Interviewer: The target is a Bet v I/Major latex protein domain-containing protein from Eucalyptus: MSGQVSYETEVKAGAAKVWGLYGTTKMALLAKEALPDTIIGLDILEGQGAVGTIIKITLAGGFSYKEKFTKVDHENRVKETEAIEGGFLNMGLSLYRLRLEVIGKDEESCMIKSTIEYEITNGASFDVSLVSVKLFADIAEVVKKQLTISASAN

The starting design is an 85-residue minibinder: MSREELERRRAANRAWLRAWLRRNNFVVRFDGDRVKLYKKDPGTGELTRLSDEYKAAVRRKVADDHGVPMDVVEEVFEEEAAANQ

Predicted complex (target, then binder):
């Protein structure tokens, strides 16, 4: 059995600027810095943002997992990651894949689309209401603030 | 927002979470000095221990879906566990 949930929002910044964060490890590092009450640990275990990069994420409340970058398509501005250890994989999912897309609208705006795809292990049960895009919605708001705030404060 | 409004929101979140746990047949108990989450069978009353990962996911769901701050979630779990000793 499989399913997905998604979230999208408009950013008043050009797609290339937004992709500079989403297409690297910079998004994860920025998120950790800006959401310290939610993301209490973030460790880049392998790689520097290309396919094969492994990150361990620890959330407040005790939820923790490792993810691997499985697609980084700079031409189309699409990144995919898959959980490889912990988290929902210990609760009956055989797949937990995040897809992040930066879709240009015009020179100064784009859409961020965050999709979680999941598959339930054959014969297992899993409460799909536990899957939420909220973290990625919150990260998108951090990105909006980062890229639309004046640089005069440096 | 006034200090009194923040206190009312916190109290409401705490009360709501306790009720939510009961409605969903969740029971929080200590196992040793660790807080554990159980699911109660509504027909038999039997408790089944849920994994630490499941507990963490439920805590995330409450925080994400209902805006209960995680520190409040953790406090309520501790209080419920203490009450069920």
């Amino acid at each position: 059995m499989s399913g997905q949930v998604s979230y999208e929002t408009e950013v008043k910044a050009g797609a290339a600027k937004v992709w500079g964060l989403y297409g690297t490890t910079k998004m994860a590092l920025l998120a950790k810095e800006a959401l310290p009450d939610t993301i209490i640990g973030l460790d880049i275990l392998e790689g520097q943002g290309a396919v094969g990069t492994i990150i361990k994420i620890t959330l407040a409340g005790g939820f923790s997992y490792k993810e691997k970058f499985t697609k980084v398509d700079h031409e189309n501005r699409v990144k995919e990651t898959e959980a490889i250890e912990g988290g929902f994989l210990n609760m009956g999912l055989s797949l937990y894949r995040l897809r992040l897309e930066v879709i240009g609208k015009d020179e100064e705006s784009c859409m961020i689309k965050s999709t979680i795809e999941y598959e339930i292990t054959n014969g297992a049960s899993f409460d799909v209401s536990l899957v939420s895009v909220k973290l990625f919605a919150d990260i998108a708001e951090v990105v909006k603030k980062q890229l639309t705030i004046s640089a005069s404060a440096n | 927002m006034s200090r009194e409004e923040l206190e009312r929101r916190r109290a409401a979140n705490r009360a709501w979470l306790r009720a939510w746990l009961r409605r969903n047949n969740f029971v929080v108990r200590f196992d040793g000095d660790r807080v554990k989450l159980y699911k109660k069978d509504p027909g038999t009353g039997e408790l089944t221990r849920l994994s630490d990962e499941y507990k963490a996911a439920v805590r995330r769901k409450v925080a994400d879906d209902h805006g209960v701050p995680m520190d409040v979630v953790e406090e309520v779990f501790e209080e419920e566990a203490a009450a069920n000793q």

Where do they meet?

Designer: The binder's second helix lies across the target's L59 to F63 stretch, N90 and M91, and S129, L130 and K134. Its third helix adds a contact through M70. All structures and binding effects here are model predictions, so experiments might show something different.

Interviewer: What do the binder mutations Y54W, R60N and K61Q do together?

Designer: Y54 rests on target M91, R60 touches target L59 and hydrogen-bonds to the A60 backbone, and K61 bonds to target S129 while lying against L130. Computed binding goes down sharply. No reliable pose emerges, so contacts cannot identify the cause.

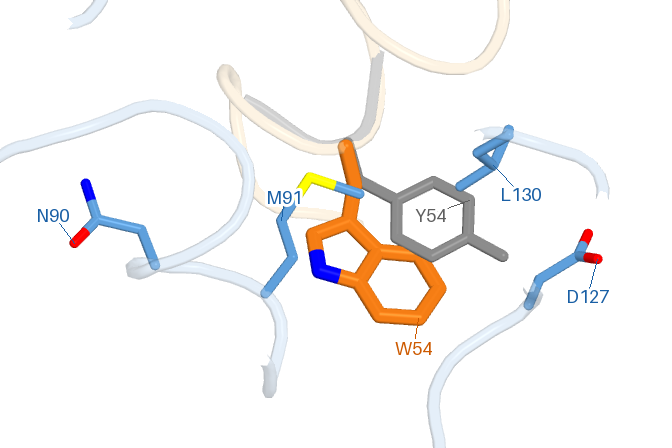
Y54W is overlaid on the parent's pose near target N90, M91, D127 and L130, with the old side chain gray, the new one orange and target residues blue. In every panel, a dashed line is a polar contact in that particular model; the description keeps to bonds found in a majority of the models.

Interviewer: What about K61H alone?

Designer: It replaces the lysine that meets target S129 and L130. The predicted loss is large, and the binder's placement becomes uncertain. This parent sequence may depend on lysine's reach or charge.

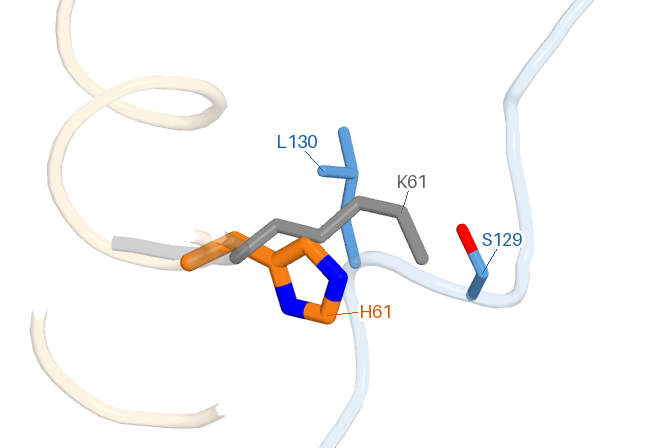
K61H is shown beside target S129 and L130.

Interviewer: And Y54W with V58I and M70S?

Designer: Y54 contacts target M91, V58 grazes target L130, and M70 covers target A60 and G61. This design comes out far behind in the prediction. The tryptophan spreads over target M91, F126 and L130, but I58 makes no lasting contact and S70 only brushes target G61. Losing methionine's nonpolar bulk may contribute, though no mutation is isolated.

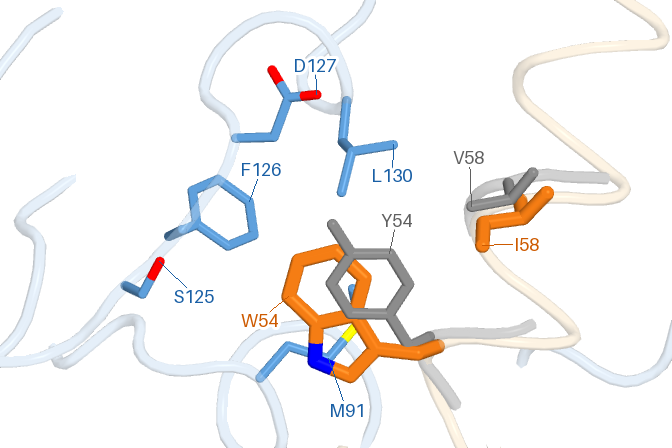
Y54W and V58I appear with target M91, F126 and L130.

Interviewer: How do Y54V, R60M and K61H fare?

Designer: The original residues meet target M91, L59 and A60, and S129 and L130, respectively. The result is a much poorer predicted binder with no dependable pose. K61H, already costly alone, could be enough to explain it.

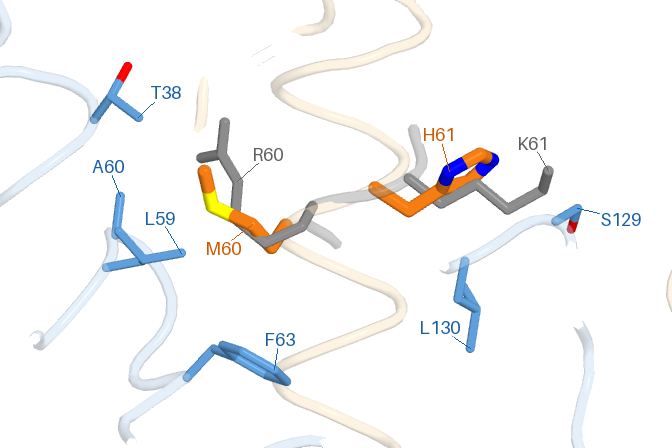
R60M and K61H are drawn near target L59, A60, S129 and L130.

Interviewer: What does K61L do?

Designer: It puts a nonpolar side chain where lysine meets target S129 and L130, and is expected to hurt considerably. Leucine keeps the L130 contact, but its side chain cannot hydrogen-bond to S129. A new bond from binder D65 to target S132 apparently does not compensate here.

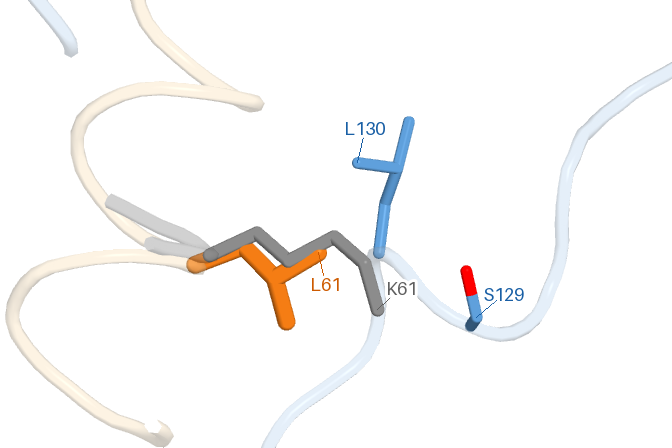
K61L is shown with target S129 and L130.

Interviewer: Suppose E53W and R60W accompany K61L?

Designer: Besides the lysine, that replaces E53, which bonds to target N90 and touches M91, and R60, beside target L59 and A60. Computed binding falls steeply. There is no trustworthy pose, and since K61L is costly alone, neither tryptophan can be judged.

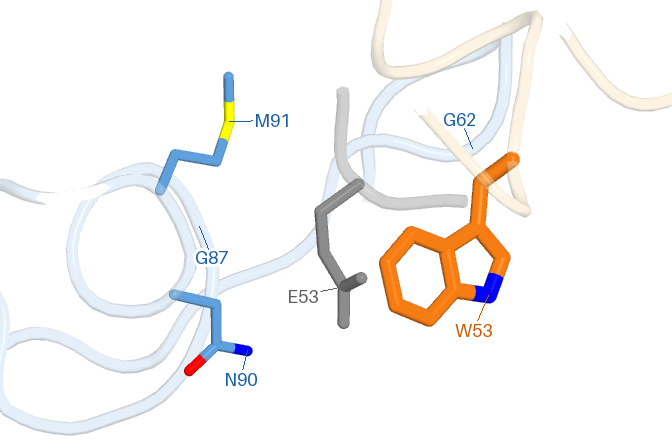
E53W is overlaid on the parent's pose near target G87, N90 and M91.

Interviewer: What about W16F, K61F and D64L?

Designer: W16, in the first helix, has no stable target contact, K61 meets target S129 and L130, and D64 lies against target K134. The design comes out behind in the prediction. L64 reaches target K134 and L135, and F61 keeps L130, but hydrogen bonds to target S129, N90 and A60 disappear. Those losses may outweigh the added packing.

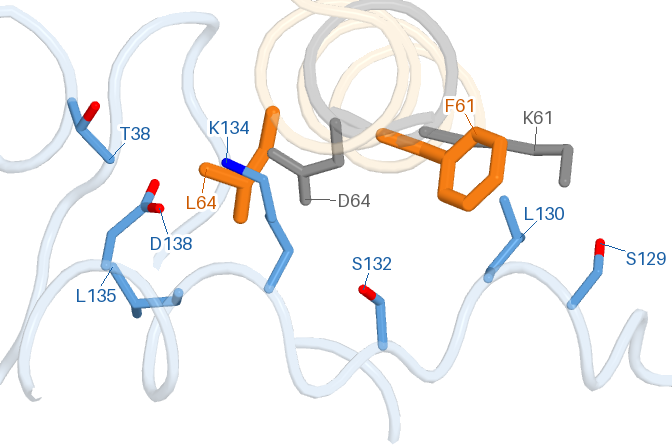
D64L and K61F appear with target S129, L130, K134 and L135.

Interviewer: And E53H, R59L and R60F?

Designer: E53 meets target N90 and M91, R59 touches target G61, and R60 meets target L59 and A60. This is a predicted loss. H53 still bonds to target N90, the leucine keeps G61, and F60 covers target T38, L59 and A60. However, binder K61 loses its bond to S129, and binder D64 sits near target D138, where like charges may repel.

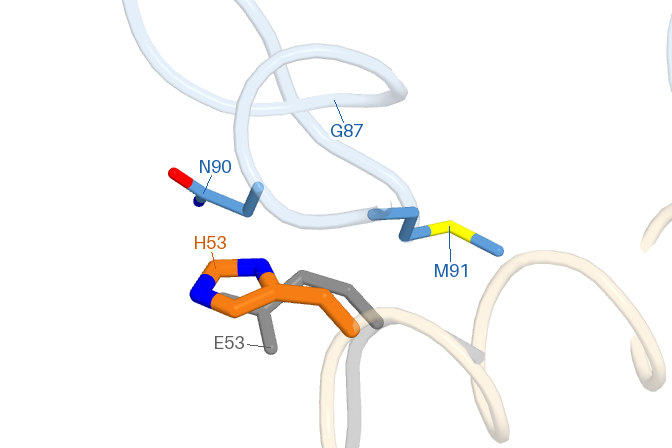
E53H is drawn beside target G87, N90 and M91.

Interviewer: What does R60F do by itself?

Designer: It removes the arginine that touches target L59 and bonds to the A60 backbone. Computed binding is about level, so the parent sequence stays. The ring lies on target T38, L59 and A60, plausibly trading a hydrogen bond for packing of similar worth.

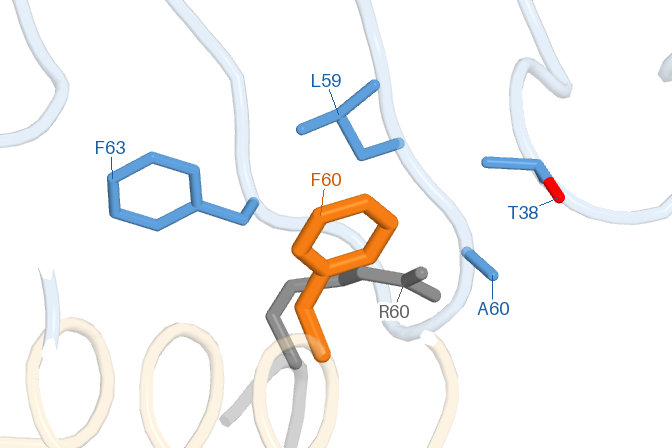
R60F is shown among target T38, L59, A60 and F63.

Interviewer: How about E53F, K61T and D64Y?

Designer: These replace charged residues facing target N90 and M91, S129 and L130, and K134, respectively. Together they are expected to hurt badly. The binder has no convincing placement, which leaves the cause unresolved.

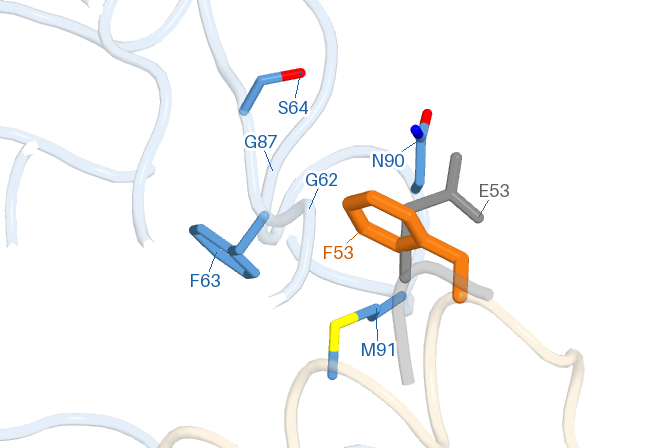
E53F appears near target F63, G87, N90 and M91.

Interviewer: What happens with R34E, A63V and M70I?

Designer: Neither R34, in the binder's second strand, nor A63, in its second helix, holds a target contact, while M70 covers target A60 and G61. Computed binding goes up, and all three mutations enter the parent sequence. I70 touches the same pair and the other two still make no steady contact, so the contacts do not explain the gain.

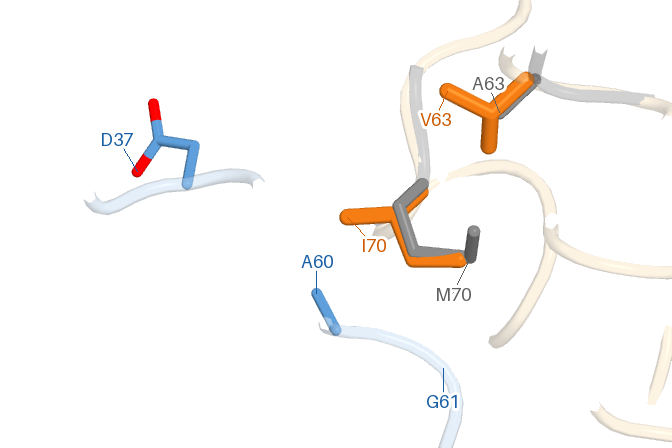
M70I and A63V are drawn with target D37, A60 and G61.

Interviewer: And D64I on that parent?

Designer: The aspartate lies against target K134. Replacing it gives a much better predicted binder, which becomes the parent sequence. I64 nestles among target T38, L59, K134 and L135, a largely nonpolar surface that probably suits it better than a carboxylate. Its neighbours adjust too: R60 moves its hydrogen bond to the target's L130 backbone, V63 reaches target A60, and D65 bonds to target S132, while K61 lets go of S129.

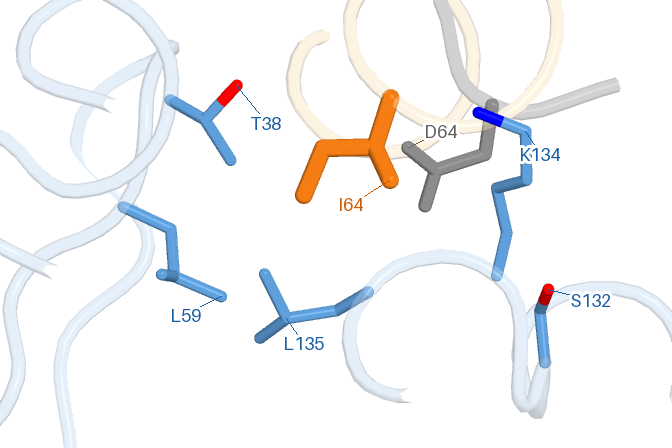
D64I is shown among target T38, L59, K134 and L135.

Interviewer: What about H66Y?

Designer: H66 sits in the second helix without a lasting target contact. The prediction hardly moves, and the mutation is not kept. Tyrosine does not engage the target either, which probably explains the indifference.

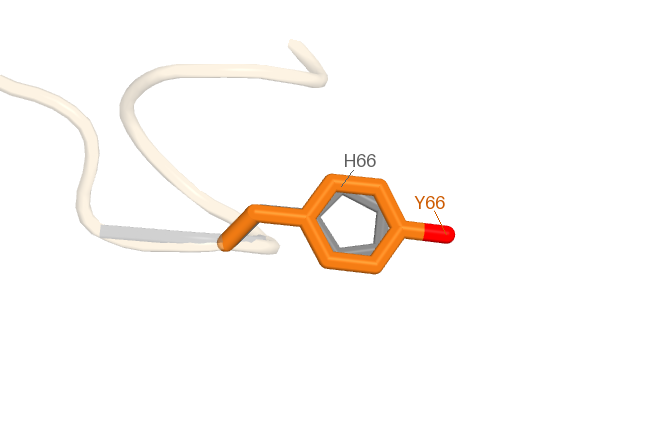
H66Y is shown with no target residue close enough to draw.

Interviewer: How do R60F, V63H and I64A fare?

Designer: R60 now meets target L59, F63 and L130, V63 touches target A60, and I64 fills the patch around target L135. Computed binding stays roughly the same, and the parent sequence stands. A64 only skims target K134, but F60 covers target T38, L59 and A60, and H63 bonds to target T38 and the D37 backbone. These contacts may offset the missing isoleucine.

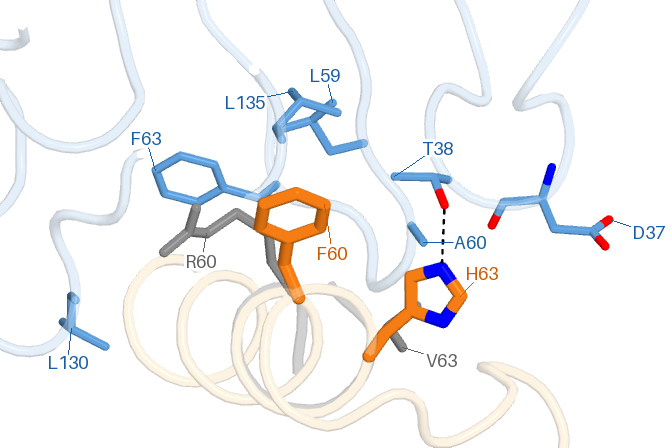
R60F and V63H appear with target D37, T38, L59 and A60.

Interviewer: And R59S, I64Y and D65Q?

Designer: R59 grazes target A60 and G61, I64 contacts target T38, L59, K134 and L135, and D65 bonds to target S132. The predicted loss is large, with no reliable pose. Tyrosine may be too bulky at 64, although both designs containing it carry other mutations.

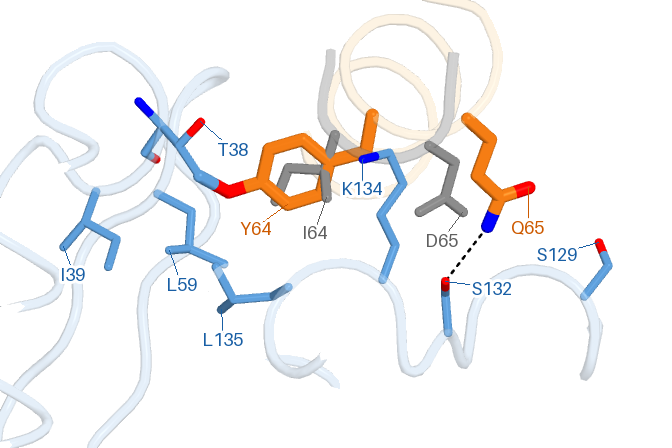
I64Y and D65Q are drawn near target T38, S132, K134 and L135.

Interviewer: What do E53T, A56W and I70G do?

Designer: E53 bonds to target N90, A56 sits against target G62 and F63, and I70 brushes target G61. Computed binding drops a long way, and the pose is uncertain. Tryptophan might crowd the close approach at 56, or glycine might loosen the third helix.

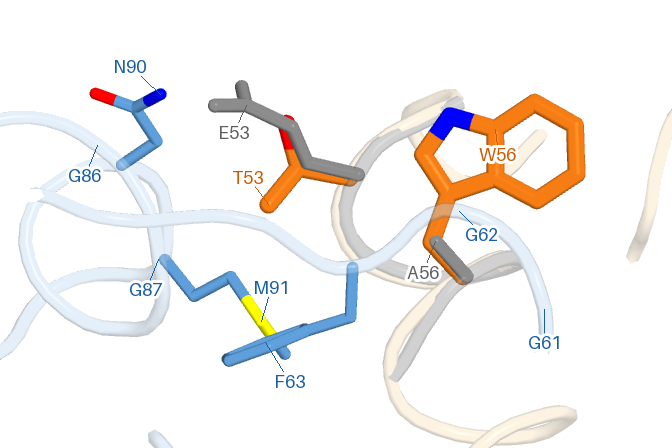
E53T and A56W are shown beside target G62, F63, N90 and M91.

Interviewer: What about R59K, R60A and D65V?

Designer: R59 skims target A60 and G61, R60 touches target L59 and F63 and bonds to the L130 backbone, and D65 bonds to target S132. The design comes out ahead in the prediction and becomes the parent sequence. K59 settles on target G61, the new alanine touches target L59, and V65 makes only glancing contact. Binder K61 regains target S129, and I70 regains target A60. A smaller residue at 60 may let the helix seat better, but the credit belongs to the set.

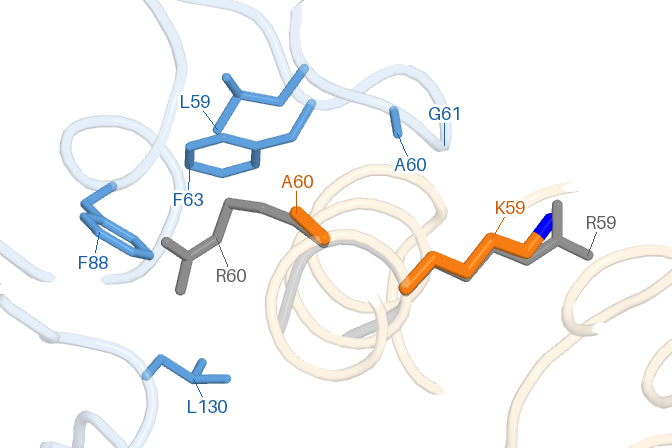
R60A and R59K appear with target L59, A60, G61 and F63.

Interviewer: And V28L, K61H and E78A?

Designer: V28, in the first strand, and E78, in the third helix, have no stable target contacts, while K61 bonds to the side chain and backbone of target S129. Predicted binding is essentially unchanged, and none is kept. H61 rests on target L130 instead. Histidine is costly in the starting design, so perhaps the remodelled interface relies less on lysine, though the other mutations could contribute.

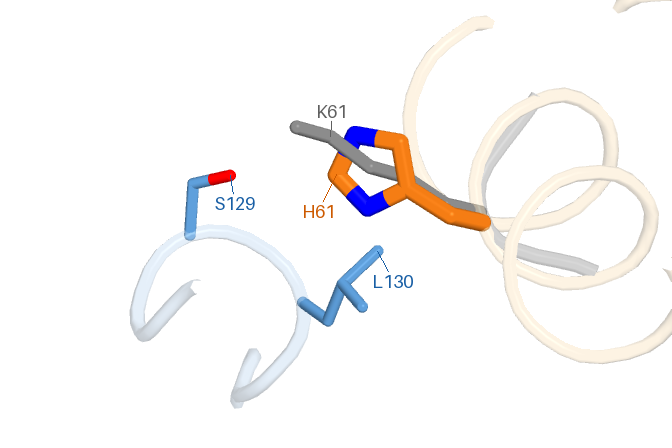
K61H is drawn next to target S129 and L130.

Interviewer: How do E53D, Y54R and V63I fare?

Designer: E53 bonds to target N90, Y54 lies on target M91 and L130, and V63 touches target A60. This is a far poorer predicted binder. D53 and I63 keep their partners, but R54 holds only M91, and binder A60 leaves target L59 as I64 picks it up. A charge on the nonpolar M91 and L130 surface may be unfavorable, though that mutation is not isolated.

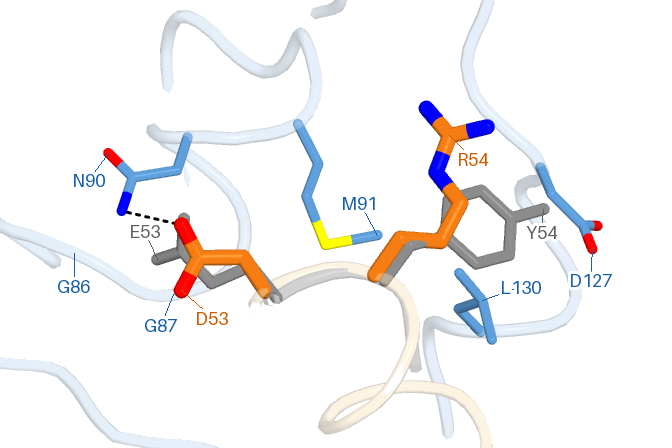
E53D and Y54R are shown near target N90, M91, D127 and L130.

Interviewer: Which design is best overall?

Designer: The one carrying R34E, R59K, R60A, A63V, D64I, D65V and M70I, a far better predicted binder than the start, with a confidently modelled interface: MSREELERRRAANRAWLRAWLRRNNFVVRFDGDEVKLYKKDPGTGELTRLSDEYKAAVKAKVVIVHGVPIDVVEEVFEEEAAANQ

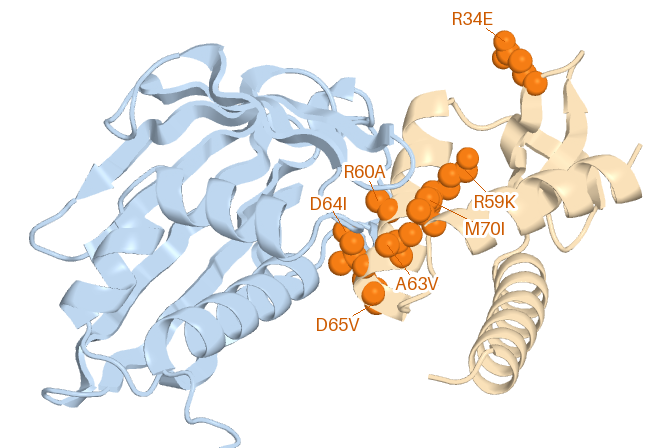
The whole final complex shows the target in pale blue and the binder in pale orange, with side chains that differ from the start as orange spheres.

Interviewer: So what does this target want from a binder?

Designer: The predictions favor a helix with a mostly nonpolar face and a few flanking hydrogen bonds. The clearest preference is isoleucine over aspartate at binder position 64, against target T38, K134 and L135. Binder Y54 covers target M91 and L130, the small A56 and A57 sit against target F63, and binder K59, V63 and I70 line the target's A60 and G61 loop. Binder position 60 is adaptable, accepting arginine, phenylalanine or alanine beside target L59.

For polar contacts, the predictions favor keeping binder E53 by target N90 and binder K61 by target S129, with the lysine mattering most in the starting interface. They suggest avoiding tyrosine at 64, large aromatics at 53 or 56, replacements for Y54, and very small residues at 70, though each of these cautions rests on designs with several mutations at once.